Shaping a nanobody against a TusA family sulfurtransferase

A lone cysteine sits in a loop just ahead of a helix in our target, a TusA family sulfurtransferase from an unclassified Thiobacillus. Every structure and every change in binding here comes from computation, not experiment.

Target: MEKKIIDARNSFCPGPLMELIAGMKAAAVGDELEVLSTEKGSASDIPEWINKVGHEVIETREEGGVWHIFVRKLK

Starting nanobody: QVQLQESGGGLVQAGGSLRLSCAASGNISDDYATGWYRQAPGKEREFVASISFFSHTAYADSVKGRFTISRDNAKNTVYLQMNSLKPEDTAVYYCAVFLFDLENAYANGKYWGQGTQVTVSS

The two are predicted to dock like this:
Amino acid sequence: MEKKIIDARNSFCPGPLMELIAGMKAAAVGDELEVLSTEKGSASDIPEWINKVGHEVIETREEGGVWHIFVRKLK
Amino acid sequence: QVQLQESGGGLVQAGGSLRLSCAASGNISDDYATGWYRQAPGKEREFVASISFFSHTAYADSVKGRFTISRDNAKNTVYLQMNSLKPEDTAVYYCAVFLFDLENAYANGKYWGQGTQVTVSS
Repeated sequence: MEKKIIDARNSFCPGPLMELIAGMKAAAVGDELEVLSTEKGSASDIPEWINKVGHEVIETREEGGVWHIFVRKLK
Repeated sequence: QVQLQESGGGLVQAGGSLRLSCAASGNISDDYATGWYRQAPGKEREFVASISFFSHTAYADSVKGRFTISRDNAKNTVYLQMNSLKPEDTAVYYCAVFLFDLENAYANGKYWGQGTQVTVSS
């Protein structure tokens, strides 16, 4: 299991989700990924996609205008 | 093989309104995200508004409260309603469409329109 950070703070919708999708394709099963985004929409889009494809949303939080979305690759 | 046609640009006085349309045709999947970007002469292209694969909207701070993005999936058309226009909004406005297979996590393409000129006179 590895923990990876995807810094998407320079991206606008749909950029943060697209960066996560690319990171998930490169990740191994069991890996955890953290997405950083300045867009509130990422806090909705990313969990929705993760649940749809059958991965895990660990946590979503907002700190100082930055959304932190933590996910785990399950398959 | 997606074609985008912007329309609705033109000359308008400050305080006025315009509605831009971006009609997508060709091999369109059911899952797409789209956005509007603009470029003024001598400046870099900047983000204006977007609507996500799940219909979540986002706006640049400079247009919040004045512009509204919406989508008509039956017509494969995205709209940008621009109210309270300012001379600073003068630019070529581009739509972009992002296609991918959400189930297989695969990007199918990124497409840009040719642009439509918006000119806001003082």

Numbering is sequential, not by an antibody scheme. Mutations are always the binder's, and the residues they contact are the target's. Each step modifies the working design, the best so far.

1. Problem: The starting nanobody has no reliable pose, so its contacts are unknown. What do S50N in CDR2 and F98V in CDR3 do? Solution: Predicted affinity falls, and the start remains the working design. With the pose still uncertain, contacts cannot explain why.

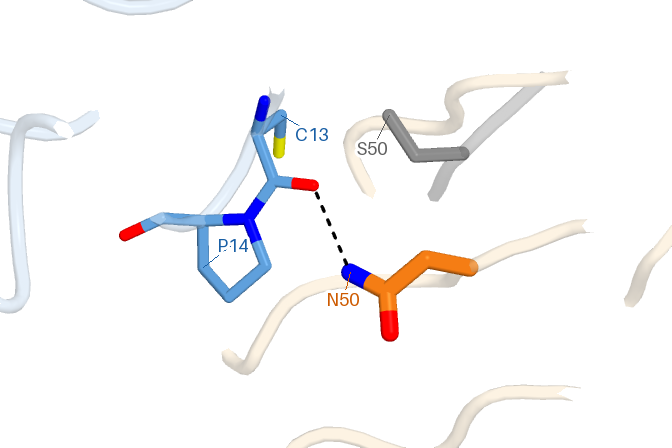
S50N near target C13 and P14, with the old side chain gray, the new one orange and target residues blue. Each close-up shows one of several predicted models, with close polar atoms joined by dashes; the discussion ignores those that don't recur across predictions.

2. Problem: What about F98N and A105V, both in CDR3? Solution: The pair is predicted to be deleterious and is dropped. Again, no dependable pose emerges.

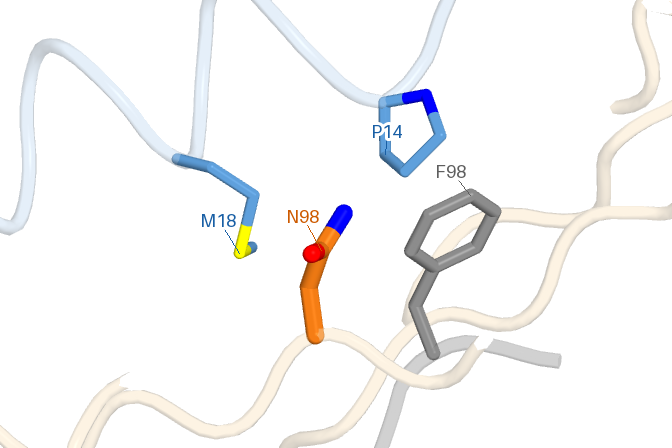
F98N near target P14 and M18.

3. Problem: How do F54V and H56R in CDR2 fare alongside F100R and A105L in CDR3? Solution: Computed binding goes down. The discarded variant has no trustworthy interface to interpret.

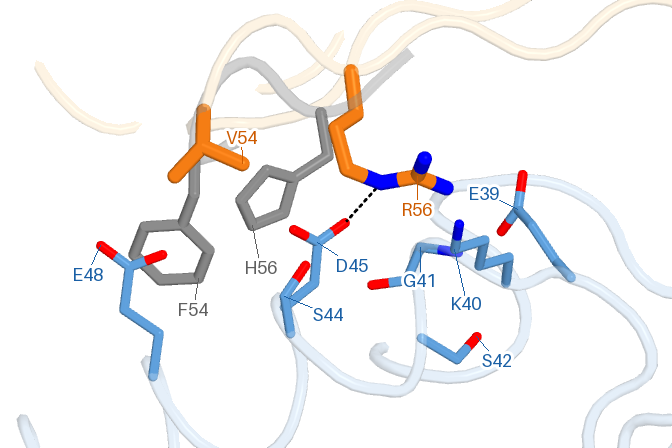
H56R and F54V near the target stretch from E39 to E48.

4. Problem: Does it help to combine A33L in CDR1 with S52R, F98V and F100Y? Solution: This variant is predicted to bind worse, and its placement stays unresolved. We keep the start.

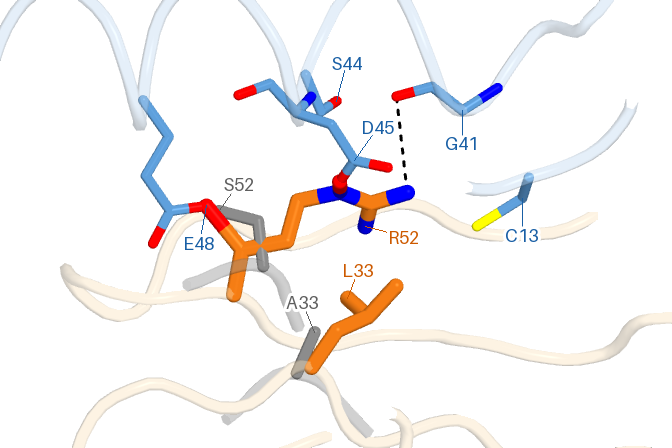
S52R and A33L near target C13, D45 and E48, with the old binder laid onto the new pose.

5. Problem: What follows from D31F, A58S and F98W, one in each CDR? Solution: Predicted affinity rises, giving a new working design with a credible pose. W98 lies against P14 and M18, S58 hydrogen-bonds to E39, and F31 finds no consistent partner. The broad indole plausibly covers nonpolar surface better than smaller side chains, though its contribution is not isolated.

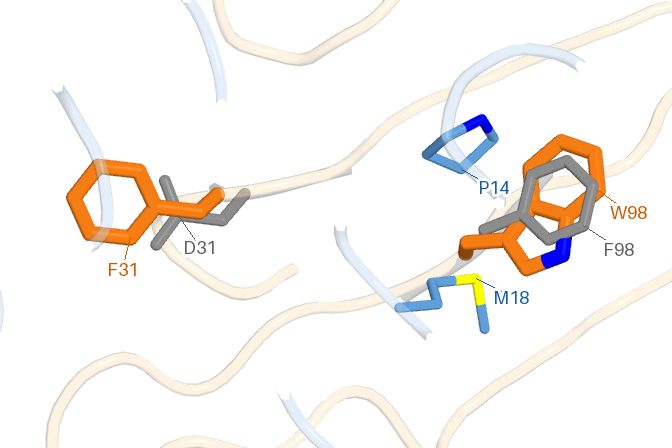
F98W and D31F, with target P14 and M18.

6. Problem: Binder A33 touches P14, while F54 rests against D45 and E48. What if we make A33F and F54A? Solution: The exchange is predicted to be beneficial and is kept. F33 spans C13, P14, L17 and D45, while A54 only grazes D45. Binder F31 now reaches L17 and W49, and A105 reaches V53. An aromatic ring probably serves better beside the cysteine loop than against two carboxylates.

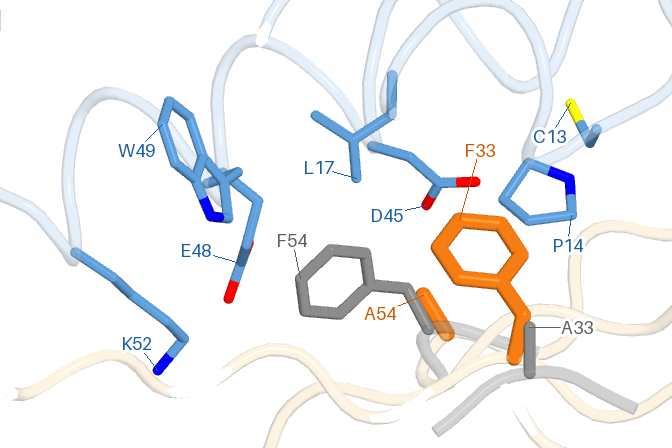
A33F and F54A, with target C13, P14, L17, D45 and E48.

7. Problem: Binder A54 skims D45, H56 touches G41 and hydrogen-bonds to D45, and K110 has no regular partner. What do A54S, H56N and K110T bring? Solution: Predicted affinity increases, and all three carry forward. N56 keeps the histidine's contacts and adds a hydrogen bond to S44. S54 brushes D45 and E48, while T110 stays unengaged. Small polar groups seem to suit this acidic helix.

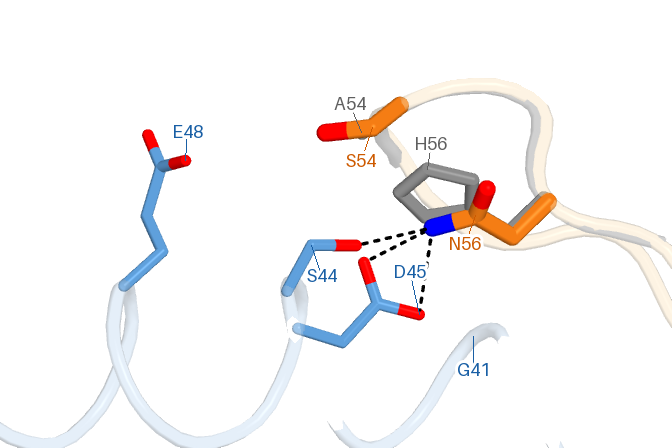
H56N and A54S, with target G41, S44, D45 and E48.

8. Problem: Binder F31 touches L17, E48 and W49, and F33 covers C13, P14, L17 and D45. How do F31M and F33W compare? Solution: They are predicted to be neutral, so the working design stands. M31 trades L17 for K52, and W33 meets the same residues as before. Both positions appear to tolerate another bulky hydrophobe.

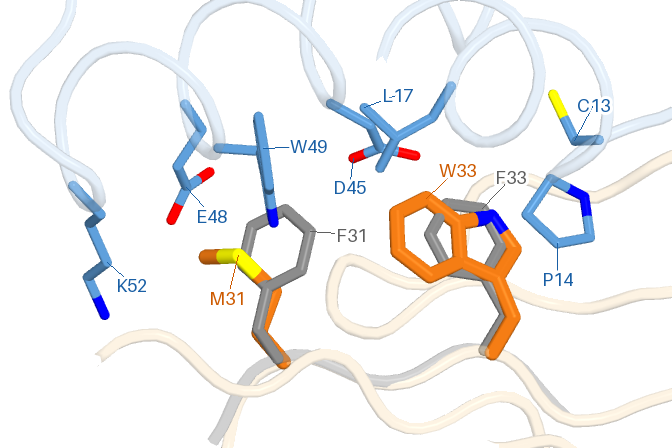
F33W and F31M, with target C13, P14, L17, W49 and K52.

9. Problem: Besides F33 at the cysteine loop, the binder has S58 bonded to E39 and F100 against P14, L17, M18 and I21. What happens with F33I, S58E and F100M? Solution: Predicted affinity decreases, and we drop the set. I33 loses L17 and D45, whereas M100 retains its partners. E58 touches F12 and hydrogen-bonds to the C13 backbone but brings negative charge close to E39. Reduced coverage and repulsion may both contribute.

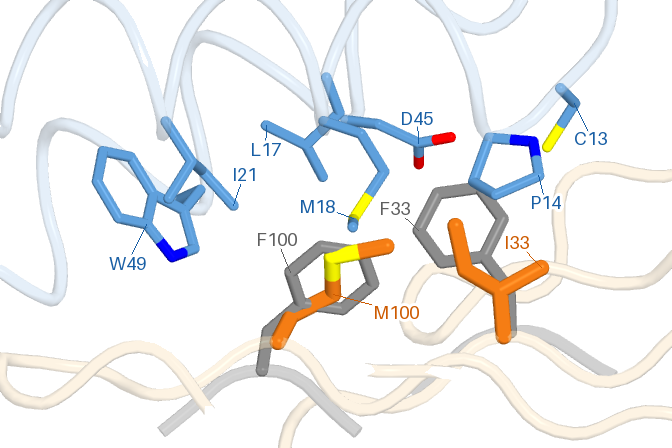
F100M and F33I, with target C13, P14, L17, M18 and I21.

10. Problem: Binder S50 hydrogen-bonds to the C13 backbone, and N108 in CDR3 grazes I21. What do S50D and N108K do? Solution: Computed binding goes down sharply, so neither stays. D50 touches C13 without the hydrogen bond, K108 has no lasting contact, and binder A105 and Y106 lose V53 and M24. Charges are probably costly beside these largely nonpolar surfaces.

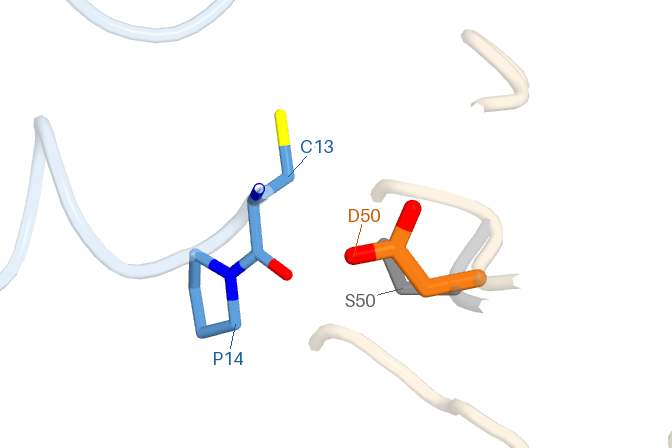
S50D with target C13 and P14.

11. Problem: Binder T34 in CDR1 has no stable contact, and N108 still just reaches I21. What about T34M and N108M? Solution: The variant is predicted to bind better and becomes the working design. M108 settles against M18 and I21, likely a good match for its flexible, nonpolar chain. M34 remains unengaged, though it could act indirectly. Binder S54 also gains a hydrogen bond to E48.

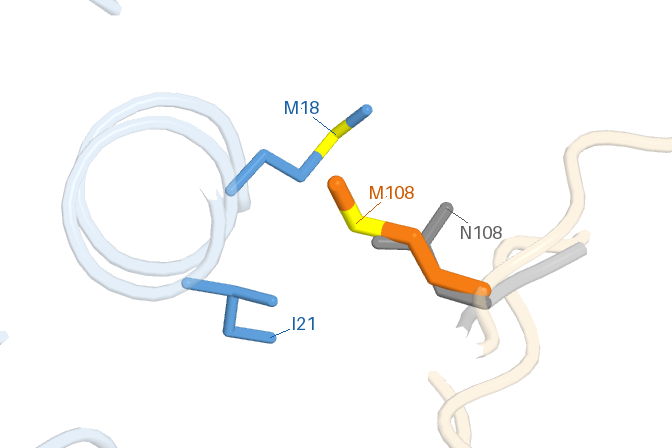
N108M with target M18 and I21.

12. Problem: Binder F31 contacts L17, E48, W49 and K52, F53 skims E48, and A105 touches V53. How do F31D, F53Y and A105P fare? Solution: Predicted affinity falls, and the set is discarded. D31 forms a salt bridge with K52, Y53 adds L17 and a hydrogen bond to the D45 backbone, and P105 adds W49. These gains perhaps fail to repay the lost aromatic packing at 31.

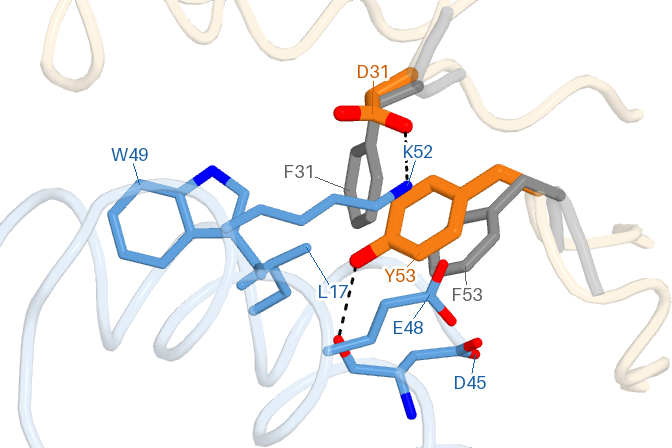
F31D and F53Y, with target L17, D45, E48, W49 and K52.

13. Problem: Binder S50 and S58 bond to C13 and E39, while F100 and M108 share M18 and I21. What results from S50I, S58R, F100Y and M108F? Solution: The combination is predicted to be strongly deleterious and is dropped. R58 forms a salt bridge with E39 and F108 keeps its partners, but I50 cannot supply serine's hydrogen bond. Y100 leaves the nonpolar patch for W49, possibly because its hydroxyl is hard to bury.

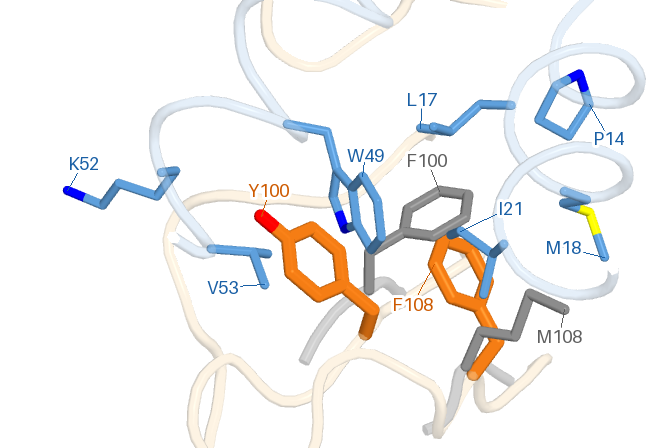
F100Y and M108F, with target P14, L17, M18, I21 and W49.

14. Problem: Binder S54 and S58 hydrogen-bond to E48 and E39, and Y59 brushes F12. What do S54L, S58K and Y59F change? Solution: Predicted affinity decreases, leaving the working design unchanged. L54 touches S44 and E48, K58 lies along F12 and E39, and F59 loses contact. Both serine hydrogen bonds vanish, a likely cost beside carboxylates.

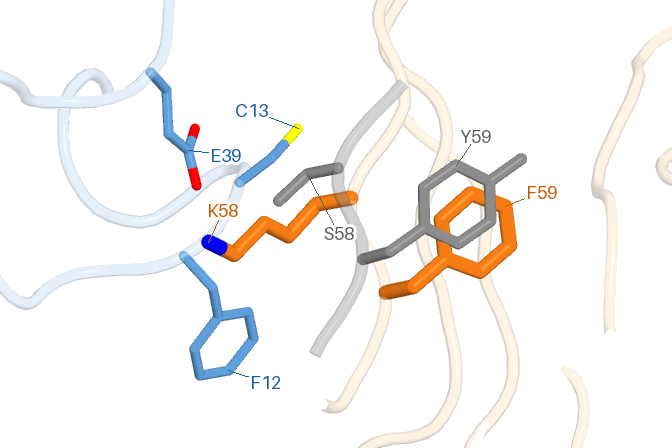
S58K and Y59F, with target F12, C13 and E39.

15. Problem: Binder S29 and Y32 in CDR1 lack steady partners, while L102 touches K52 and A105 touches V53. What follows from S29N, Y32N, L102P and A105P? Solution: Computed binding goes up, and all four are kept. The asparagines stay unengaged, but P102 meets K52 and V53, and P105 meets W49 and V53. Binder F100 gains packing and a backbone hydrogen bond with W49, although F31 and F33 lose L17. The prolines may stiffen CDR3 in a fitting shape. A105P also appeared in step 12, so its companions evidently matter.

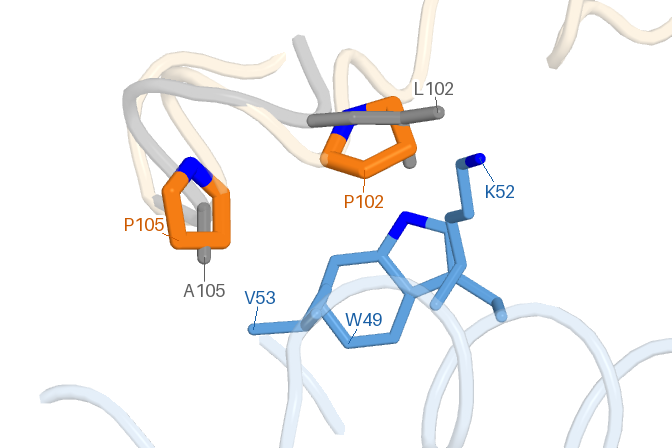
A105P and L102P, with target W49, K52 and V53.

16. Problem: Binder F33 covers C13, P14 and D45, S50 bonds to the C13 backbone, and M108 touches M18 and I21. What do F33R, S50R and M108A do? Solution: Predicted affinity falls steeply, and the set is rejected. No reliable pose remains. Plausibly, the arginines crowd the cysteine loop while alanine gives up nonpolar contact.

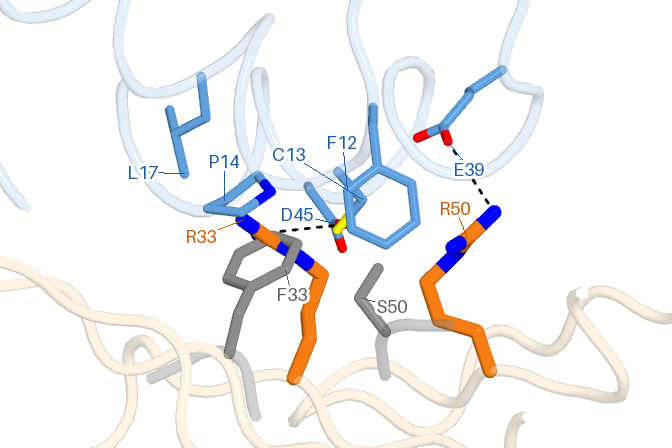
F33R and S50R, with target F12, C13, P14, L17, E39 and D45.

The best design comes from step 15. It has a confidently modelled interface and is predicted to bind far better than the start.

Final nanobody: QVQLQESGGGLVQAGGSLRLSCAASGNINDFNFMGWYRQAPGKEREFVASISFSSNTSYADSVKGRFTISRDNAKNTVYLQMNSLKPEDTAVYYCAVWLFDPENPYAMGTYWGQGTQVTVSS

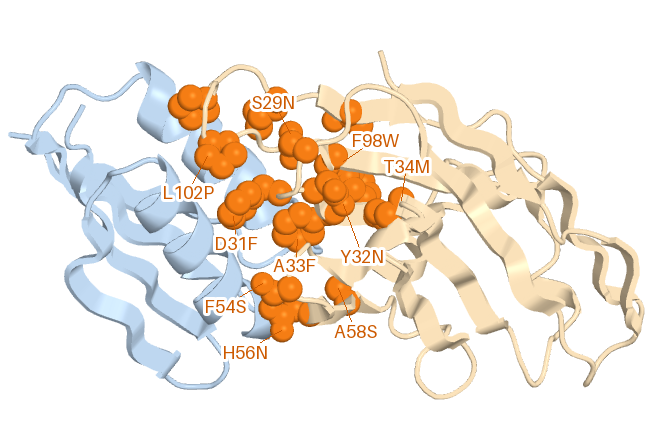
The final complex, with the target pale blue, the binder pale orange and side chains that differ from the start as orange spheres.

What does this target want? The predictions favor large hydrophobic side chains over its C13, P14, L17, M18 and I21: an aromatic at binder position 33, with W98, F100 and M108. Around target W49, K52 and V53, they favor a bulky hydrophobe at 31 and prolines at 102 and 105. Binder F47 and Y106 extend the interface to target F12 and to M24 and K25.

The polar side favors small, uncharged hydrogen-bonding groups: binder S50 for the C13 backbone, S52 and N56 for D45, S54 for E48, and S58 for E39. Since mutations came in groups, individual preferences remain inferences. The predictions argue against replacing S50, shrinking the nonpolar anchors, placing charges at 33, 100 or 108, and trading packing or serine hydrogen bonds for salt bridges.